# Fitting a helical minibinder to TipA

The surface in question is a largely helical patch of TipA, bordered by strands and a loop, with a mix of charged, polar and aromatic side chains. TipA is a bacterial helix-turn-helix transcriptional activator, and the sequence used here may represent one domain of it.

Target sequence: MATYTIREVAQRFHVQTSTLRYYEDQGLLCDVERDDAGRRVYTDSHIGRLEAIACFKHAGMSIDELKRFFAYEKDERAHIADMLELLESRHQAILKQRAALEEAYMHVLRKLHLYRDIQHSIETGAPYPDWANYDGKDFRADDQ

The binder is a 63-residue minibinder, which starts as: GELERAMAELQAAIATYRNFSSRMSEGEKRALKDEMDSLLSRIEALDMDVFRIAAKEVYDLLN

Predicted complex (target, then binder):
């Protein structure tokens, strides 16, 4: 059975060792054993739980949402509506983030076209471009 | 006492990170995070209830 130290796990998941201790205190990691020296010993089961925590954290779940999700998971039949509500809330939040990122992408494309045309104007004497002709325009079809 | 000193040091480290992290190198940020980890270990050994509060604050700061 493979075992891991707190520092190995923290390095693997790119978190502070204090974060792992905090997860344990909050009930997100359970059954963490201690060796003869009192050091925490993690198993592949803990790695799996931490992978789930990392996934949901990247999806925007707070510590409180994670605690609720794992508590519901222990008795899914009794809590299926609550689990769905939590996941549907995350779905809507992710859709908003994707839309915001898409708008940011469109804005960057507008600026790229503007500044390339400014460069052309400086180099050739062509008329200086006006932001009004780029603002709100959709350059995604032209993205190379 | 020792708990009060550890908390004061942690609060100073948190304030430093909050106010100056955008001007810090990656090495400086890493050193400050290691300091916060060390202070949290001292706090955990002294008072678990204080640790819960302090660890939450550091988690929110870094995430």
């Amino acid at each position: 059975m493979a075992t891991y130290t707190i520092r190995e796990v923290a390095q693997r998941f790119h978190v502070q060792t204090s974060t792992l201790r905090y997860y344990e205190d909050q009930g997100l990691l359970c059954d963490v054993e201690r060796d003869d020296a009192g050091r925490r010993v993690y198993t592949d089961s803990h790695i799996g739980r931490l992978e789930a925590i990392a996934c949901f954290k990247h999806a925007g779940m707070s510590i409180d949402e994670l605690k609720r999700f794992f508590a519901y998971e222990k008795d899914e039949r009794a809590h299926i509506a609550d689990m769905l509500e939590l996941l549907e809330s995350r779905h809507q939040a992710i859709l908003k983030q994707r839309a915001a990122l898409e708008e940011a992408y469109m804005h960057v494309l507008r600026k790229l076209h503007l500044y390339r045309d400014i460069q052309h104007s400086i180099e050739t004497g062509a008329p200086y471009p006006d932001w009004a002709n780029y603002d709100g325009k959709d350059f995604r079809a032209d993205d190379q | 006492g020792e708990l009060e000193r550890a908390m004061a040091e942690l609060q100073a480290a948190i304030a430093t990170y909050r106010n100056f992290s955008s001007r810090m190198s990656e090495g400086e940020k890493r050193a400050l995070k290691d300091e916060m980890d060390s202070l949290l270990s001292r706090i955990e050994a002294l008072d678990m209830d204080v640790f819960r509060i302090a660890a939450k604050e550091v988690y929110d700061l870094l995430n």

Nothing here is measured in an experiment: all structures and binding effects are computed predictions. Each mutant is made from the running best, initially the starting design, and compared with it. Changes always refer to binder residues.

## Binder helices 2 and 3 and the loop between them

F51Y adds a hydroxyl to Phe51 in binder helix 3. The starting design has no reliable placement on TipA, so Phe51 has no known partners. True or false: the mutant is predicted to bind less tightly than the running best.

Result: True, its predicted binding is weaker, and the change is dropped. The mutant cannot be placed reliably either, so contacts offer no explanation.

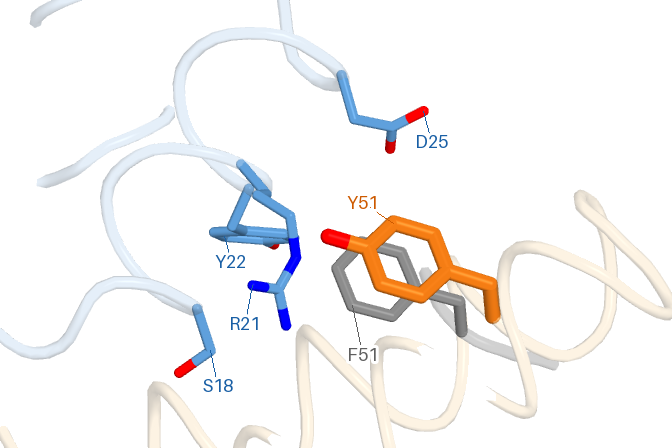
F51Y, with the old side chain in gray, the new one in orange, and target Ser18, Arg21, Tyr22 and Asp25 in blue. Only one of the repeated predictions is pictured each time, with dashes for its possible hydrogen bonds; some don't hold up in repeat predictions, and the text doesn't count them.

K33Y replaces Lys33 in binder helix 2, also without known partners, with an aromatic ring. What is the predicted consequence for target engagement?

Result: Probably weaker engagement. There is still no trustworthy model of the complex from which to read a cause, and the starting design remains the running best.

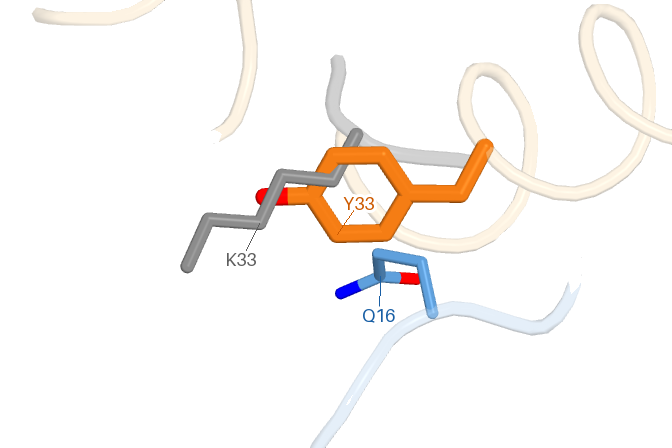
K33Y, shown with target Gln16.

D47N removes a charge from the binder loop before helix 3, while A55L enlarges a side chain within that helix. Neither old residue has assignable contacts. Does the pair make this a better binder in the predictions?

Result: Yes, and both changes are carried forward. The binder now has a defined position, with Leu55 nestled against target Ser18, Arg21, Tyr22 and Asp25, while Asn47 makes no lasting contact. Leucine plausibly supplies a nonpolar anchor, but this mutant cannot separate the effects of the two changes.

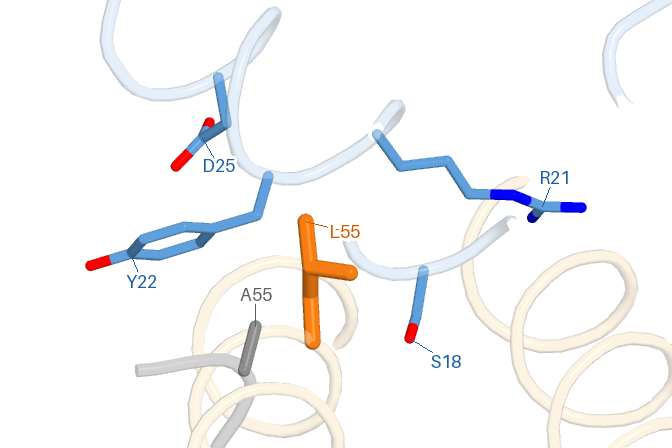
A55L, shown with target Ser18, Arg21, Tyr22 and Asp25.

L55Y puts tyrosine where binder Leu55 meets target Ser18, Arg21, Tyr22 and Asp25. True or false: the mutant is expected to bind less tightly than the running best.

Result: True, and by a wide margin, so Leu55 stays. The modelled complex loses its defined arrangement. A long, rigid ring with a polar tip may not fit the space that leucine occupies against the target helix.

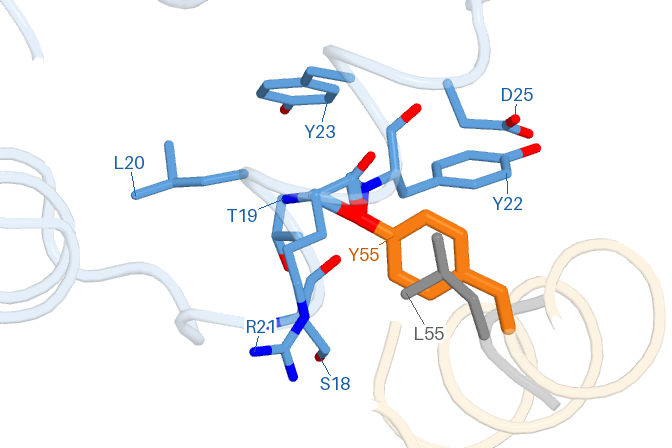
L55Y, shown with target residues including Ser18, Arg21, Tyr22 and Asp25.

## Around the target's Arg21 and Arg40

E44F replaces Glu44 in binder helix 2, which forms salt bridges with target Arg21, Arg34 and Arg40. It comes with L62N in helix 3, where binder Leu62 rests against target Gln16. How is target engagement predicted to respond?

Result: Probably much weaker engagement, and neither change is kept. No dependable placement remains. The mutant gives up both a charge pairing and a nonpolar contact, and either loss could be responsible.

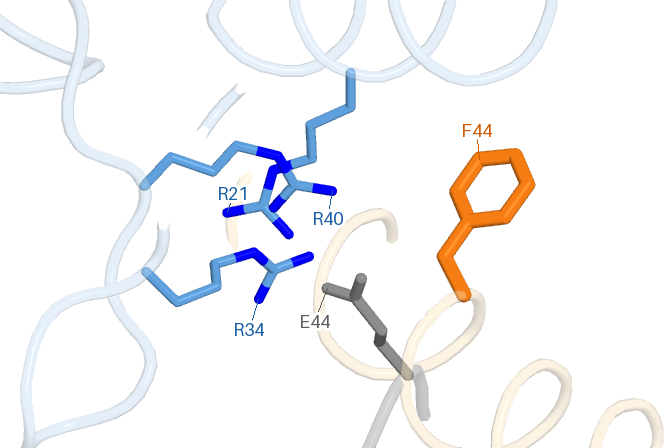
E44F laid onto the earlier design's pose, with target Arg21, Arg34 and Arg40.

E44L alone swaps binder Glu44, the partner of target Arg21, Arg34 and Arg40, for a nonpolar residue of similar size. Does it make a better predicted binder?

Result: No, a far worse one, with no settled position on TipA. Glu44 stays. Leucine cannot offset the positive charge of the clustered arginines, which suggests that filling the space is not enough.

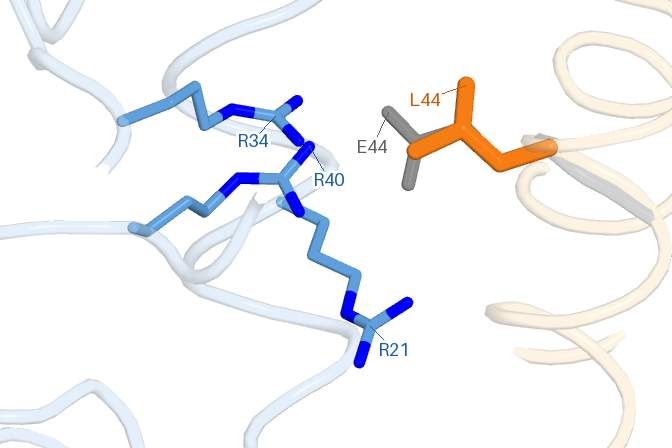
E44L laid onto the earlier design's pose, with target Arg21, Arg34 and Arg40.

F51Y returns, this time in the design carrying Asn47 and Leu55, where binder Phe51 only grazes target Arg21 and Arg40. True or false: the mutant is predicted to bind less tightly than the running best.

Result: False; it is predicted to bind more tightly and becomes the running best. Tyr51 hydrogen-bonds to target Arg40, and binder Leu40 now leans on target Arg21. The hydroxyl apparently turns a glancing contact into a specific one. The same change hurt the starting design, so its value seems to depend on the binder already being seated.

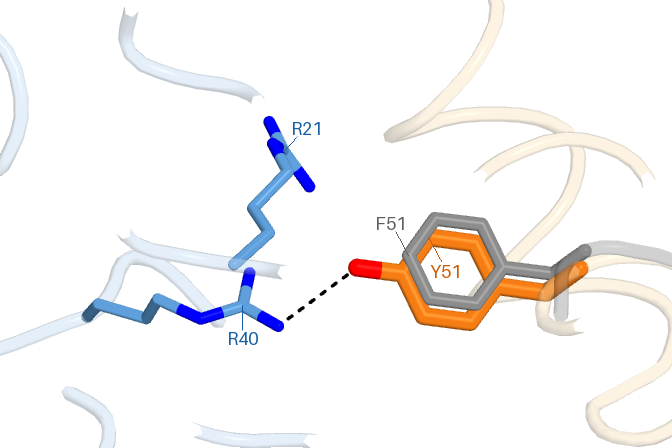
F51Y, shown with target Arg21 and Arg40.

L55Y is tried again, now with Tyr51 one helical turn away. Binder Leu55 still lies against target Ser18, Arg21, Tyr22 and Asp25. What does the change predict for target engagement?

Result: Probably much weaker engagement, so leucine is retained. Once more the binder cannot be placed with confidence. Getting the same answer in two backgrounds supports the idea that tyrosine is a poor fit for this spot.

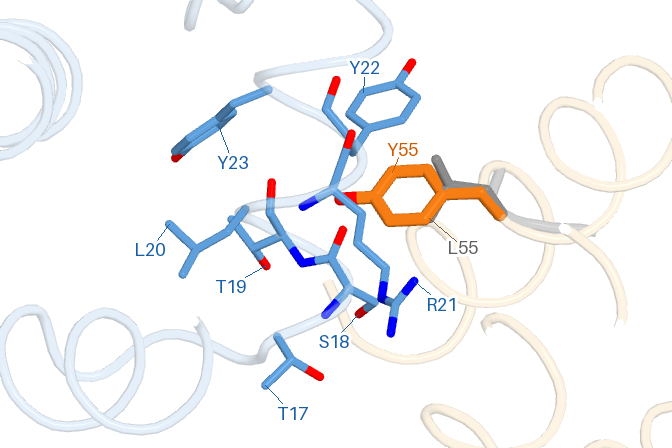
L55Y laid onto the earlier design's pose, with target residues including Ser18, Arg21 and Tyr22.

## The rim of the interface and the binder's helix ends

K33Y is now made in the design with Asn47, Tyr51 and Leu55, where binder Lys33 lies against target Gln16. Does it make this a better binder in the model?

Result: Yes, it does, and it is carried forward. Tyr33 keeps the contact with Gln16, and binder Lys56 gains one with target Tyr22. The ring may offer glutamine a broader, firmer surface than a flexible lysine does, though the contacts do not settle the cause. Like F51Y, this change helps here after hurting the starting design.

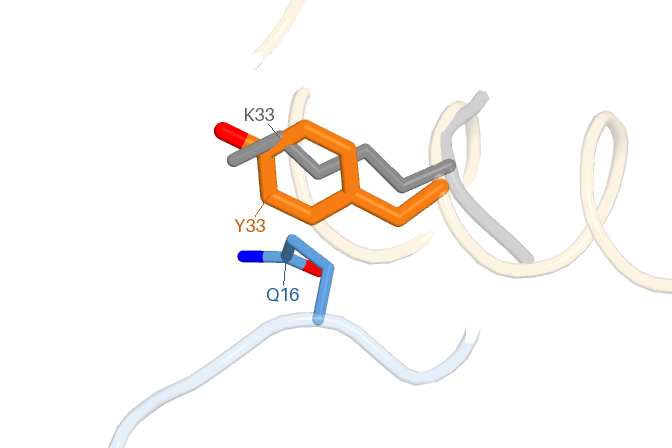
K33Y, shown with target Gln16.

N63D puts an acidic side chain on the binder's last residue, where Asn63 hydrogen-bonds to target Thr19. True or false: the mutant is expected to bind less tightly than the running best.

Result: False; the predicted binding is much tighter, and this is the new running best. Asp63 forms a salt bridge with target Lys57 in place of the Thr19 bond. Aspartate and asparagine are nearly the same shape, so the gain probably comes from the added charge, which may secure the end of the binder.

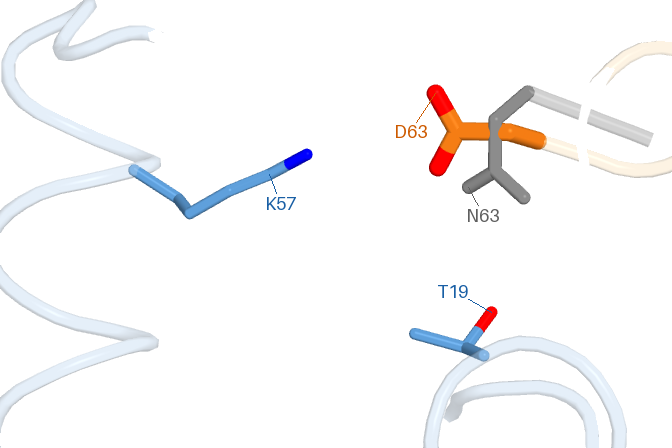
N63D, shown with target Thr19 and Lys57.

R30Q neutralizes Arg30 in binder helix 2, a residue with no consistent target contact. What consequence is predicted for engagement?

Result: Probably no real change, and the running best keeps Arg30. Gln30 only brushes target Arg7. Removing a positive charge near an arginine might seem useful, but this position appears too peripheral for it to matter.

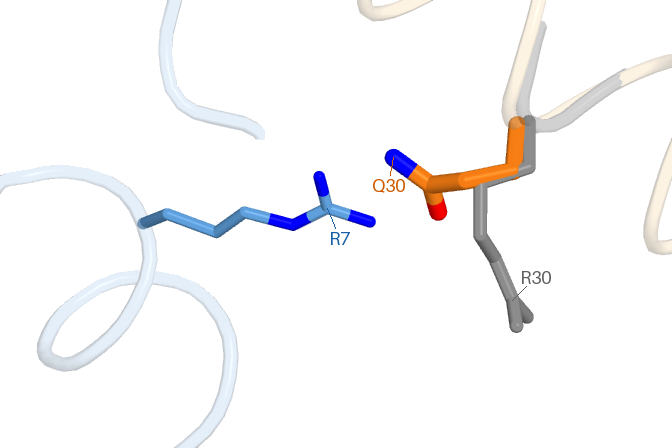
R30Q, shown with target Arg7.

M48P places proline at the start of binder helix 3, where Met48 has no regular contact with TipA. Does it make a better predicted binder?

Result: No, it is about the same, and Met48 stays. Pro48 does not engage the target either. Proline is often tolerated in a helix's first turn, where the backbone NH it lacks is not needed for helical hydrogen bonding.

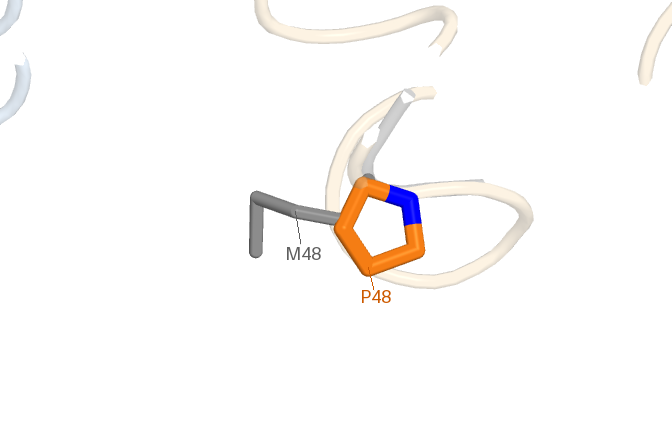
M48P, with no target residue close enough to be drawn.

## The helix faces opposite Arg7, Arg21 and Tyr22

E44S substitutes a small polar residue for binder Glu44, which bridges target Arg21, Arg34 and Arg40. True or false: the mutant is predicted to bind less tightly than the running best.

Result: True, far less tightly, and it is discarded. Ser44 has no stable partner, and binder Tyr51 loses its hydrogen bond to target Arg40. A new contact between binder Tyr59 and target Ile63 does not make up for this. Polarity alone seems insufficient: glutamate provides charge and reach, and may also hold Arg40 in place for Tyr51.

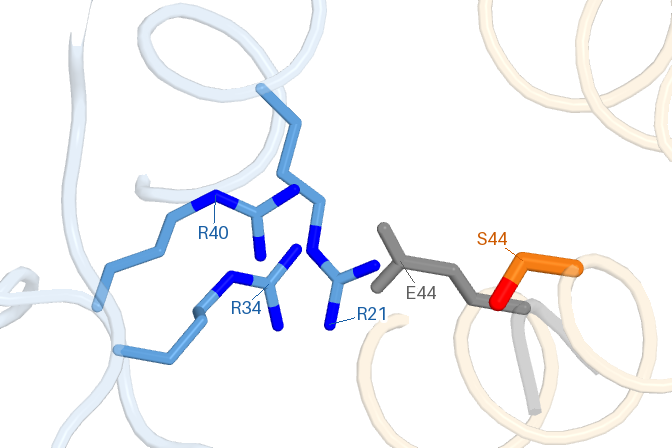
E44S, shown with target Arg21, Arg34 and Arg40.

S41Y enlarges Ser41 in binder helix 2, which hydrogen-bonds to target Arg21. How is engagement expected to respond?

Result: Probably much weaker engagement, so Ser41 stays. The mutant has no reliable placement. Tyrosine also has a hydroxyl, but carries it much farther from the backbone, so it probably both misses the original bond and crowds the target.

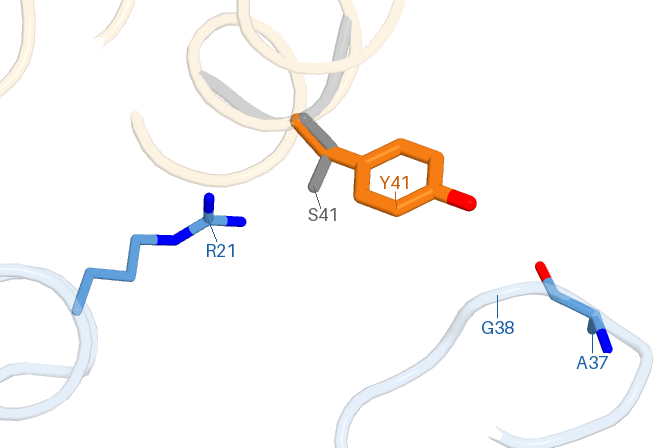
S41Y laid onto the earlier design's pose, with target Arg21, Ala37 and Gly38.

L55A restores the starting alanine where binder Leu55 contacts target Ser18, Arg21, Tyr22 and Asp25. Does it make this a better binder in the predictions?

Result: No, a much worse one, and Leu55 is kept. Ala55 makes only a faint contact with Tyr22. Because Asn47 is still present, this mutant shows that leucine matters in its own right. With alanine apparently too small and tyrosine too bulky or polar, the site seems to favor a medium-sized nonpolar side chain.

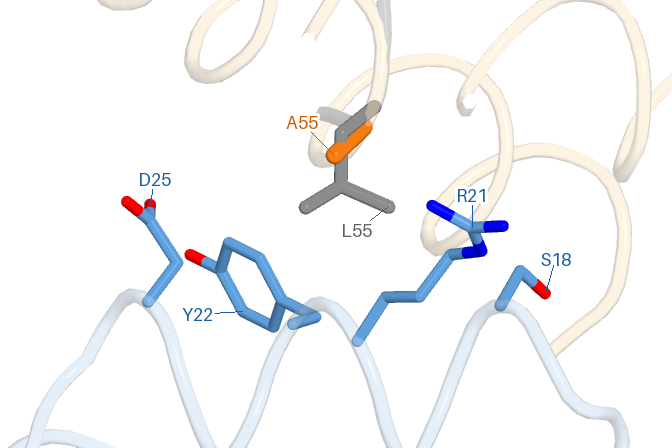
L55A, shown with target Ser18, Arg21, Tyr22 and Asp25.

D34P introduces proline within binder helix 2, where Asp34 forms a salt bridge with target Arg7. True or false: the mutant is expected to bind less tightly than the running best.

Result: True, predicted binding weakens, and Asp34 stays. Pro34 makes no persistent contact. The lost salt bridge is a likely cause, although proline this far into a helix may also distort the backbone.

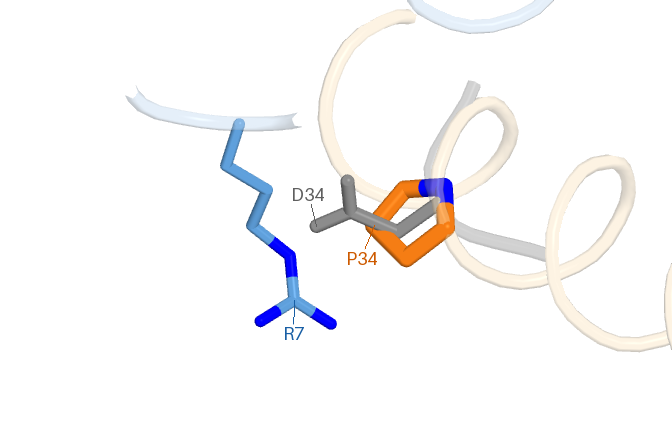
D34P, shown with target Arg7.

D34W and E44W put tryptophans in binder helix 2, replacing Asp34, which pairs with target Arg7, and Glu44, which pairs with Arg21, Arg34 and Arg40. What is the predicted effect on engagement?

Result: Probably much weaker engagement, and neither change is kept. The complex has no dependable arrangement. Aromatic rings can stack on arginines, but here they evidently do not replace the salt bridges. The loss cannot be divided between the changes, though it agrees with the single mutants at both positions.

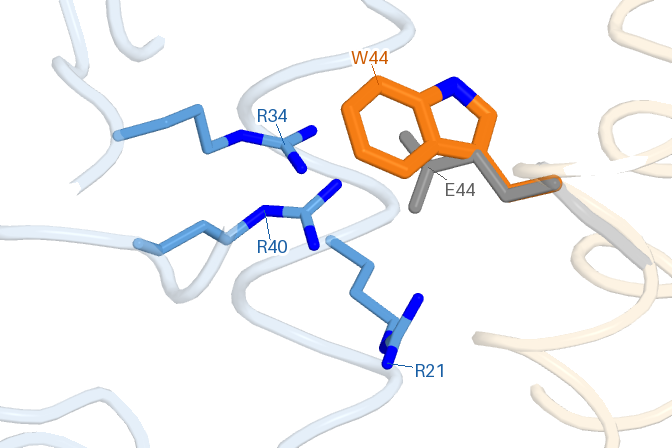
E44W laid onto the earlier design's pose, with target Arg21, Arg34 and Arg40.

## What this surface of TipA asks of a binder

The overall best design carries K33Y, D47N, F51Y, A55L and N63D. It is predicted to bind far better than the start, with a confidently modelled interface.

Final sequence: GELERAMAELQAAIATYRNFSSRMSEGEKRALYDEMDSLLSRIEALNMDVYRIALKEVYDLLD

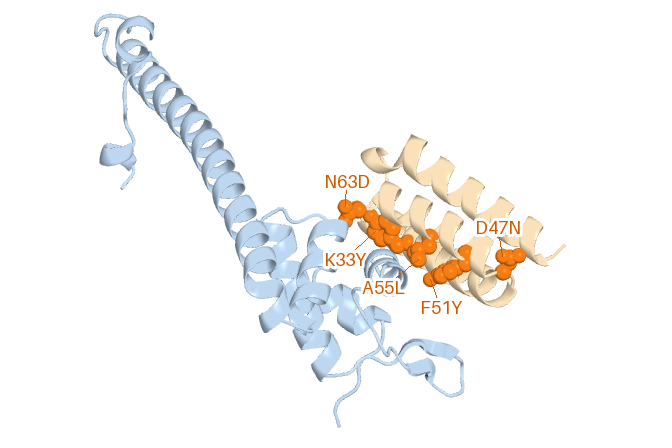
The final complex, with the target in pale blue, the binder in pale orange, and side chains that differ from the start as orange spheres.

The predictions favor acidic side chains opposite the target's positive charges. Binder Glu44 meets Arg21, Arg34 and Arg40, and every mutant lacking it fares far worse. At the edges, binder Asp34 pairs with Arg7 and Asp63 with Lys57.

Around target Arg21 and Arg40, they favor hydrogen-bonding groups of suitable length: a small serine at binder position 41 and a tyrosine at 51, which reaches both arginines in the final model. Binder Asp37 also bonds to Arg21 and Thr17, though it is never varied.

Against the target helix bearing Tyr22, they favor leucine at binder position 55. Nearby, binder Lys56 and Tyr59 lie against Tyr22 and Arg52 pairs with Asp25, all untested by substitution. Binder Tyr33 and Leu62 cover target Gln16, with tyrosine preferred over lysine at 33 once the binder is seated.

The predictions argue against removing the acids at 34 and 44, adding bulk at 41, or moving to alanine or tyrosine at 55. The changes tried at 30 and 48, which make little or no contact with TipA, leave predicted binding about where it is.